# Reading a minibinder's interface with Mpv17-like protein 2

The surface this binder covers on Mpv17-like protein 2, from oysters (Ostreidae), is mostly helical, with hydrophobic patches set among polar and charged side chains. The binder is a three-helix miniprotein of 89 residues. All structures and binding outcomes here come from computation, and none has been measured.

Target sequence: MGSKFSAVRQNIMQKHLFVTNVVTTGGLLAAGDAITQNLEIAMNKEGTQKYSLQRTKRMLAVGLALGPFGHLWYSKLVDRLVPGVASTQTALKKILADQIVAGPFFCSAFFFGMALLEGKGVNGASEEVKEKFLPVYMIDWCFWPPAQFINFRFLPMEFRVIYVAVLTLCWNTFLSYYKHRDIPKPSES

Starting binder: SEEEERYEEFKEQYLDLQYQLFKVVMRREKAILKGDEDAAKKLFKKWMKVRKKIRKLGKKFGGGEPSYSDQQLFVHQVVEAYALDEANN

Folding the sequences together gives this model.
């Protein structure tokens, strides 16, 4: 057993749970963008599109900014809105709370934050949210509630965390695709 | 409360086992990519053992499962542990 590595990871997790949530929220958004960019490059027959580190940095920055709110939501707020012991019923209510409360906030904040980091100003950021919020929120409803229902209803306890981790990466990959589909530009600084 | 303290004990053990499970999966994928079928077979057996430990943990705590909220939080810890393991690899 690699006890030295295991002990270090446990200590990091125990001491820095908030920081862990923030860093991995940023990391998962950045990873989604990396996947999207590599797929875009692979699908570009002319070979004219190059990897943009700026896109990945913006996705990372937005994820780091949203991480504290995600941590607050799951560590405190959702349990206050849906109190009670862990059960199928409370899980379903929390999935619904995710969609009705957290979903609109994170979807709006993502597009607003990305637009601000792209230099579009508050007005441009507001326009981007108006344009992209509803389509993405509708797709969110098609993706997350069914996936989480399958997770909680059918998956054994040991697979549930890995399942959500993979789905989060898939979602972030889609989110990067949808955000950047209207910006057909060469790599920028 | 005593019920809250027992649930917190469950959470800690569950998270540790989830990390072990994720680590075994990562190592098995690497073994497959390298063509090391013997290592992949050993890691599959270890994967089955860790799965059994998680199920026994649930029984030990009265059929307990982590709450929906805690499962969402656990994703972040497991992902960070994976990233740290890859960085130190």
């Amino acid at each position: 057993m690699g006890s030295k590595f295991s002990a270090v990871r446990q200590n990091i997790m125990q001491k820095h749970l908030f920081v862990t949530n923030v860093v991995t929220t940023g990391g998962l958004l950045a990873a989604g963008d990396a996947i999207t960019q590599n797929l875009e490059i692979a699908m570009n027959k002319e070979g004219t599109q190059k990897y943009s580190l700026q896109r990945t940095k913006r996705m990372l920055a937005v994820g780091l900014a949203l991480g504290p709110f995600g941590h607050l939501w799951y560590s405190k707020l959702v349990d206050r809105l849906v109190p009670g012991v862990a059960s199928t019923q409370t899980a379903l209510k929390k999935i619904l709370a995710d969609q009705i409360v957290a979903g609109p906030f994170f979807c709006s904040a993502f597009f607003f934050g990305m637009a601000l980091l792209e230099g579009k100003g508050v007005n441009g950021a507001s326009e981007e949210v108006k344009e992209k919020f509803l389509p993405v929120y509708m797709i969110d409803w098609c993706f997350w509630p069914p996936a989480q229902f399958i997770n909680f209803r059918f998956l054994p306890m040991e697979f549930r965390v890995i399942y959500v981790a993979v789905l989060t990466l898939c979602w972030n990959t889609f989110l990067s695709y949808y955000k950047h589909r209207d910006i057909p530009k060469p790599s920028e600084s | 409360s005593e019920e809250e303290e027992r649930y917190e004990e469950f959470k800690e053990q569950y998270l540790d086992l989830q990390y072990q499970l994720f680590k075994v999966v990562m190592r098995r994928e690497k073994a497959i990519l390298k063509g090391d079928e013997d290592a992949a077979k050993k890691l599959f057996k270890k994967w089955m053992k860790v799965r059994k430990k998680i199920r026994k943990l649930g029984k030990k705590f009265g059929g307990g499962e982590p709450s929906y909220s805690d499962q969402q939080l656990f994703v972040h810890q497991v992902v960070e542990a994976y990233a740290l393991d890859e960085a130190n690899n």

Each step mutates the working design, meaning the best one so far, and is compared with it.

## 1. What does Y19F do in helix 1?

Y19F makes the design far less likely to bind, by the model. Binder Y19 rests against target R9, whereas the mutant has no reliable predicted position on the target. Phenylalanine keeps the ring and drops only the hydroxyl, so that polar tip may matter beside arginine, though the contacts do not explain so large a loss. Y19 stays.

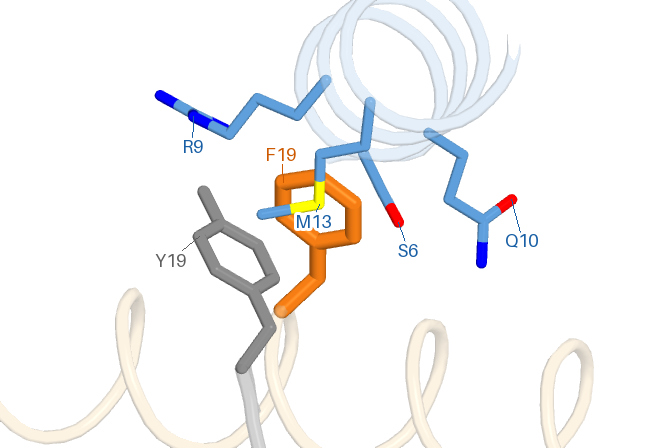
Y19F overlaid on the earlier pose, with the old side chain in gray, the new one in orange and target S6, R9, Q10 and M13 in blue. Throughout, dashed lines are the polar contacts of just the one model drawn; the text follows the consensus of the predictions, so the two can differ.

## 2. How does S69L fare in helix 3?

The predicted effect of S69L is strongly negative. Binder S69 hydrogen-bonds to target D79 and K94, and with leucine the binder's placement becomes uncertain. A larger, oily side chain cannot make those bonds and probably sits poorly between two charges. Serine is kept.

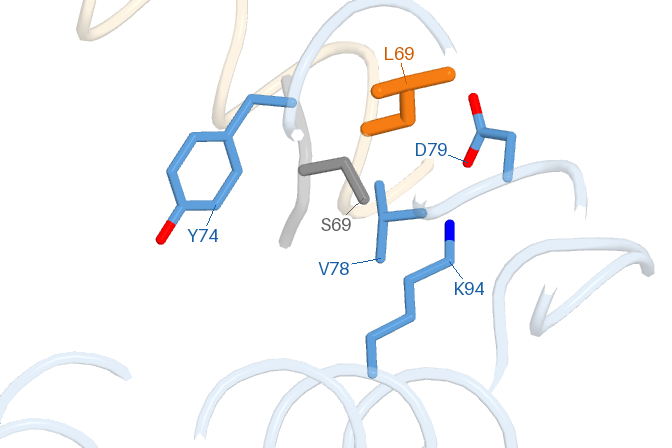
S69L with target Y74, V78, D79 and K94.

## 3. What follows from R55H in helix 2?

The R55H variant is expected to be a much weaker binder and is set aside. Binder R55 forms a salt bridge with target E158, while histidine yields no dependable complex. Shorter and mostly neutral, it is presumably a poor partner for the glutamate.

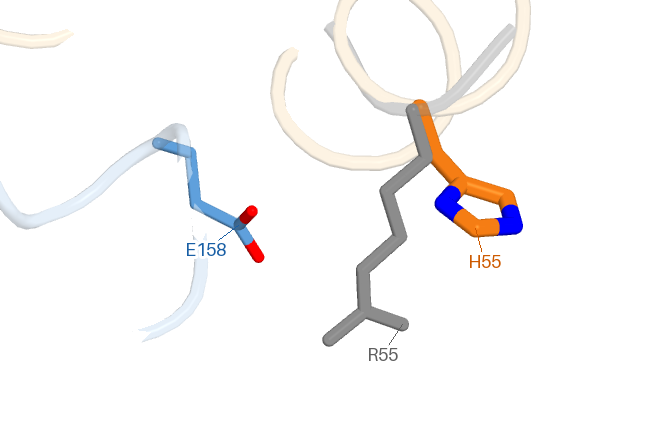
R55H superimposed on the earlier pose, with target E158.

## 4. Does D85V matter, late in helix 3?

With D85V, the model finds binding far less likely. Binder D85 has no consistent target contact, yet the mutant cannot be placed with confidence. Valine's low helix propensity could contribute, but the contacts offer no explanation. The mutation is dropped.

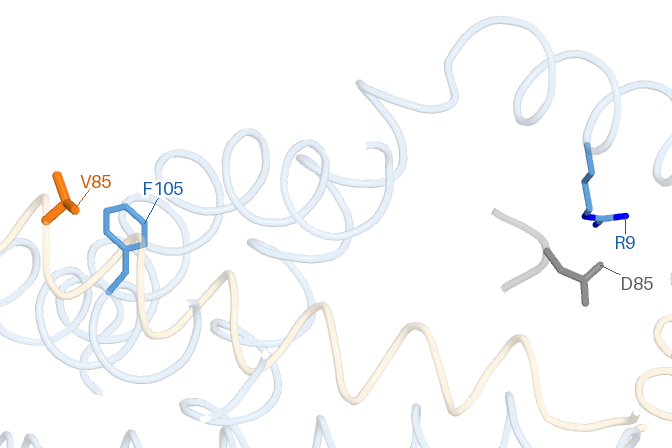
D85V laid over the earlier pose, with target R9 and F105.

## 5. What happens with A81Y in helix 3?

A81Y has a large negative predicted effect. Binder A81 makes no lasting contact with the target, and the tyrosine variant lacks a well-defined binding position. A bulky ring may crowd its surroundings where a methyl group fits, although no contact demonstrates this. Alanine remains.

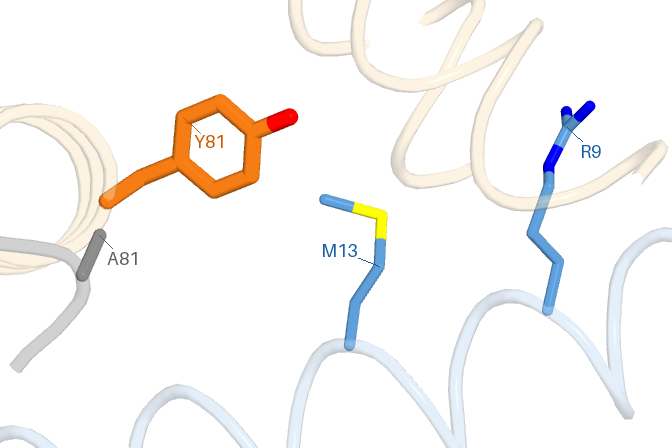
A81Y with target R9 and M13.

## 6. How about D85S?

D85S is expected to give a much weaker binder, again with no trustworthy pose. Both polar serine and hydrophobic valine fare badly at this helix 3 position, so greasiness alone is an unlikely cause. Their shared loss of negative charge may matter, even without a steady partner on the target. D85 is retained.

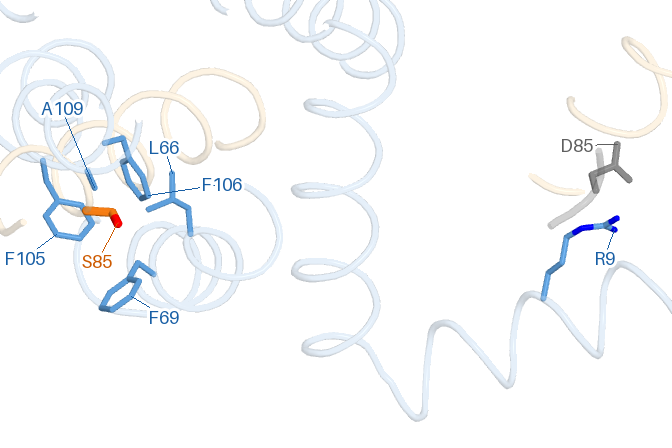
D85S on the earlier pose, with target residues including R9, F105 and F106.

## 7. What do Y68R + H76Q do together?

By the model, Y68R + H76Q leaves the design far less likely to bind. In helix 3, binder Y68 nestles among target A91, K94, I95, D98, Q148 and F152, with a hydrogen bond to D98. Binder H76 lies against target N21, T24 and T25, hydrogen-bonding to T24.

The double mutant has no settled placement and is discarded. Flexible chains probably replace these fitted rings poorly, but the blame cannot be divided between them.

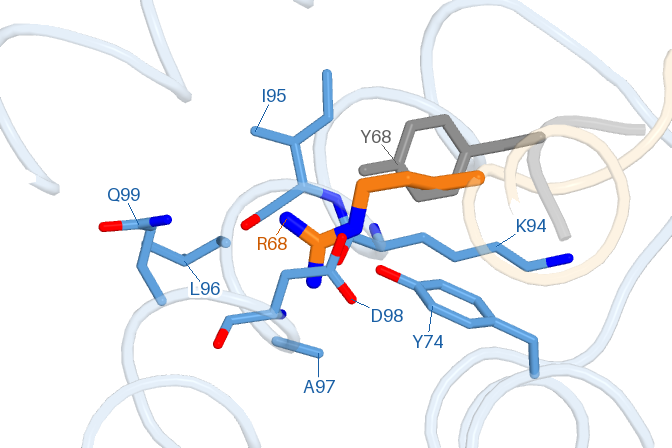
Y68R overlaid on the earlier pose, with target residues including K94, I95 and D98.

## 8. Where does Q71F + L73V lead?

Q71F + L73V is predicted to have a strongly negative effect. Binder Q71 touches target F152 and R160, and binder L73, also in helix 3, meets target Y74 and S75. After mutation, no convincing complex emerges. Phenylalanine removes a polar amide and valine shortens a hydrophobic side chain, so either or both could be responsible. Neither is kept.

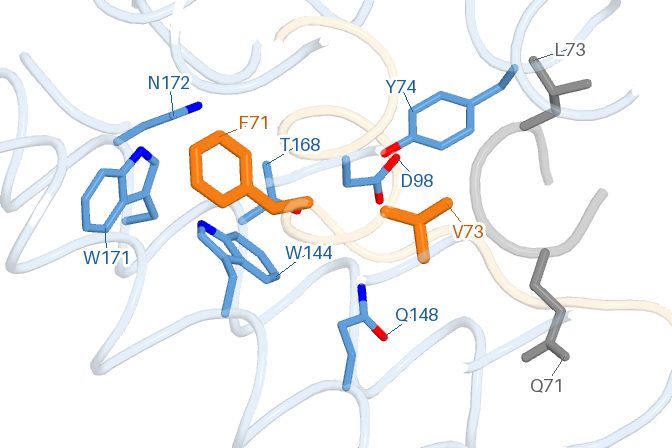
Q71F + L73V on the earlier pose, with target residues including Y74, W144 and Q148.

## 9. What comes of E65V + V79I?

E65V + V79I leaves predicted binding about the same. In the loop before helix 3, binder V65 still touches target M157 but loses the glutamate's salt bridge to target R160. In helix 3, I79 meets target T24 and L28 just as valine does. Target M157 also gains contact with binder F10 and loses binder P66.

The salt bridge looks dispensable, unless the other changes offset its loss. The starting sequence remains the working design.

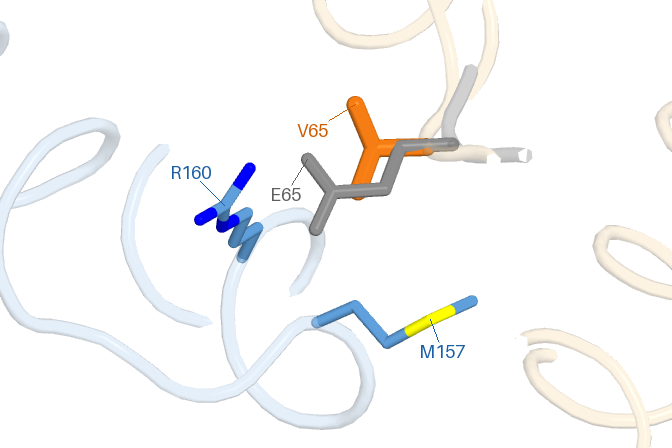
E65V with target M157 and R160.

## 10. How does F74M play out in helix 3?

F74M makes the design more likely to bind, by the model. Both the old and new side chains lean on target V161, and binder F10 picks up a contact with target M157. Methionine is hydrophobic but more flexible than phenylalanine, so it may mould better to the valine. F74M joins the working design.

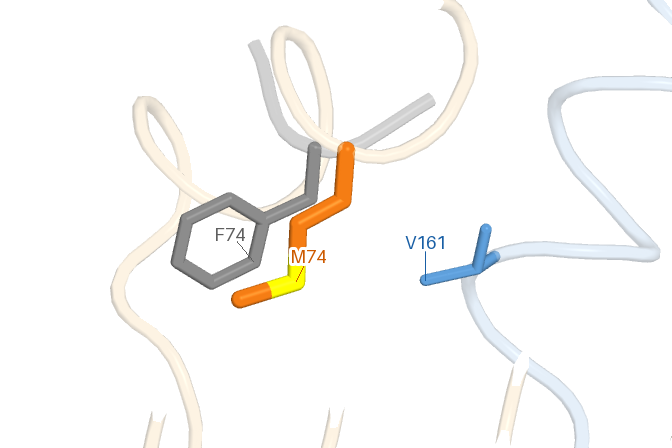
F74M with target V161.

## 11. What does Q18F change in helix 1?

The Q18F variant is expected to be a weaker binder. Binder Q18 touches target V161 and hydrogen-bonds to the backbone of target E158. Phenylalanine keeps the V161 contact and reaches target I162, but gives up the bond, while binder I54 loses touch with target M157. The added hydrophobic contact apparently does not repay those losses, so Q18 stays.

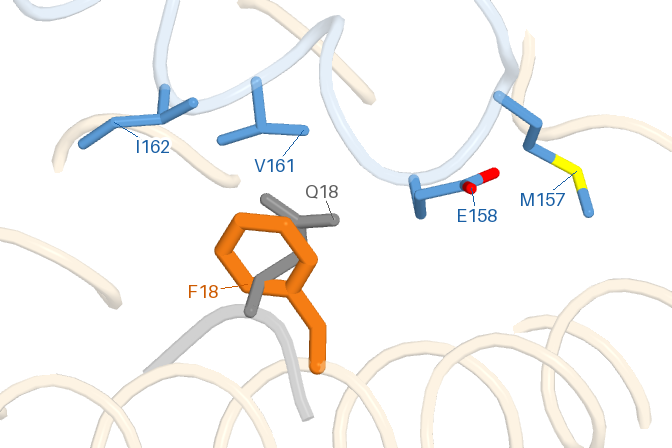
Q18F with target M157, E158, V161 and I162.

## 12. Does E12Q make a difference in helix 1?

The predicted effect of E12Q is roughly neutral. In the working design, binder E12 forms a salt bridge with target R9. Glutamine instead rests against target Q10, with a hydrogen bond involving the backbone. One polar interaction seems to stand in for another, and the mutation is not carried forward.

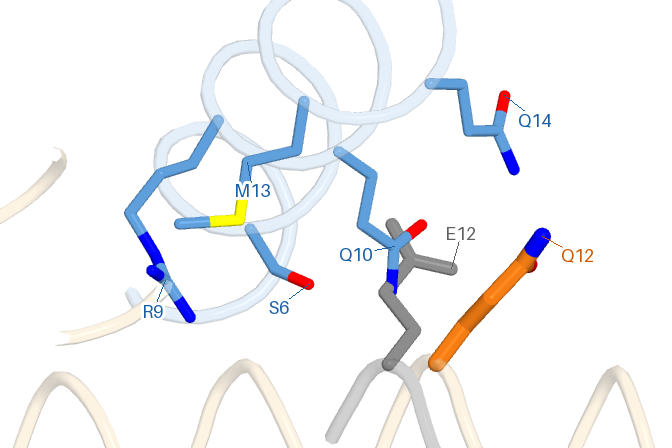
E12Q with target S6, R9, Q10, M13 and Q14.

## 13. How do R55L + L73V fare as a pair?

R55L + L73V makes binding far less likely in the model, and both are left behind. Binder R55 lies along target E158 and pairs with its charge, while binder L73 contacts target Y74 and S75. The mutant's position is unresolved.

Losing the salt bridge would fit both this result and R55H. L73V may also hurt, but it appears here and in step 8 only alongside another mutation.

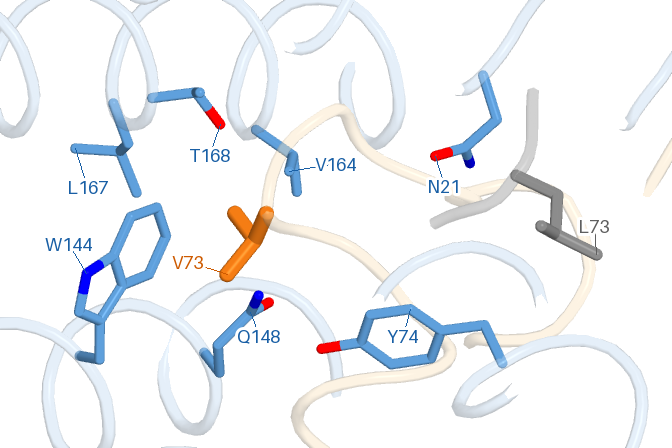
L73V superimposed on the earlier pose, with target residues including N21, Y74 and V164.

## 14. What does G64L do in the loop?

G64L is expected to give a stronger binder and enters the working design. Glycine and leucine alike only graze target M157, and binder V79 loses its contact with target L28, so the contacts do not explain the gain. One possibility is that replacing glycine restrains the loop leading into helix 3.

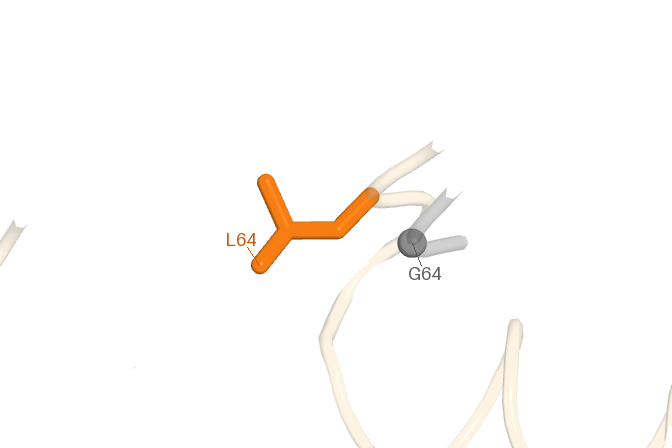
G64L, with no target residue near enough to be drawn.

## 15. What is the effect of V79L + E80F?

V79L + E80F has a positive predicted effect, and both helix 3 mutations are kept. Binder V79 touches target T24, whereas leucine reaches target L28. Binder F80 gives up the glutamate's hydrogen bond to target T20 but spreads across T20, V23 and T24. Elsewhere, binder Q18 adds a hydrogen bond to the backbone of target M157, and binder R55 settles against target E158.

Threonines carry methyl groups, so this patch plausibly welcomes larger hydrophobic side chains. Neither mutation can be credited alone.

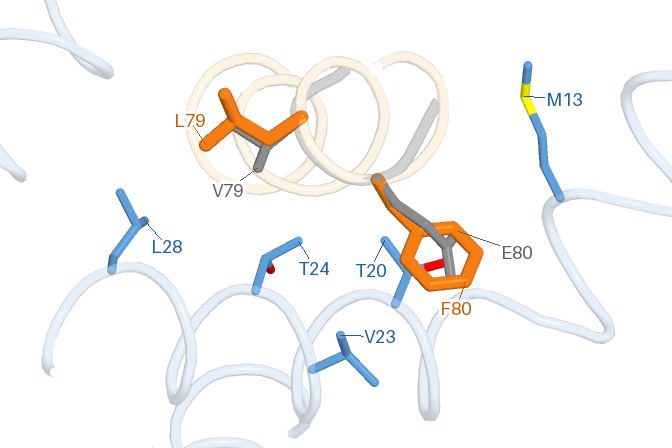
V79L + E80F with target M13, T20, V23, T24 and L28.

## What does this target want from a binder?

The best design overall carries G64L + F74M + V79L + E80F. By the model it is far more likely to bind than the start, and its interface is predicted with confidence.

Final binder: SEEEERYEEFKEQYLDLQYQLFKVVMRREKAILKGDEDAAKKLFKKWMKVRKKIRKLGKKFGGLEPSYSDQQLMVHQVLFAYALDEANN

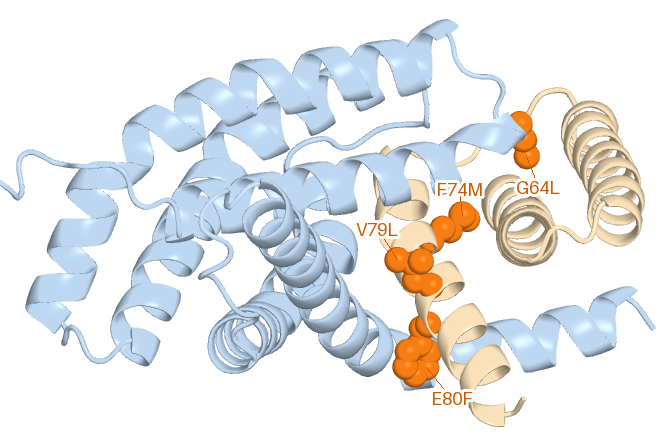
The whole final complex, with the target in pale blue, the binder in pale orange and side chains that differ from the start as orange spheres.

Around target M157 to I162, the predictions favor polar anchors beside hydrophobic packing. Binder Q18 bonds to the target backbone, binder R51 and R55 pair with target E158, and binder Y14 and a flexible M74 cover target V161.

Along helix 3, they favor a small hydrogen-bonding residue at 69, facing target D79 and K94. Paired mutations also support keeping binder Y68, Q71, L73 and H76, and placing larger hydrophobic residues at 79 and 80 against the target stretch from T20 to L28. In the binder's loop, leucine is preferred to glycine at 64.

The predictions argue against removing the charge at binder position 55, putting hydrophobic bulk at 18 or 69, or placing tyrosine at 81. They also favor leaving binder Y19 and D85 alone, a reminder that a residue with little visible contact is not necessarily free to change.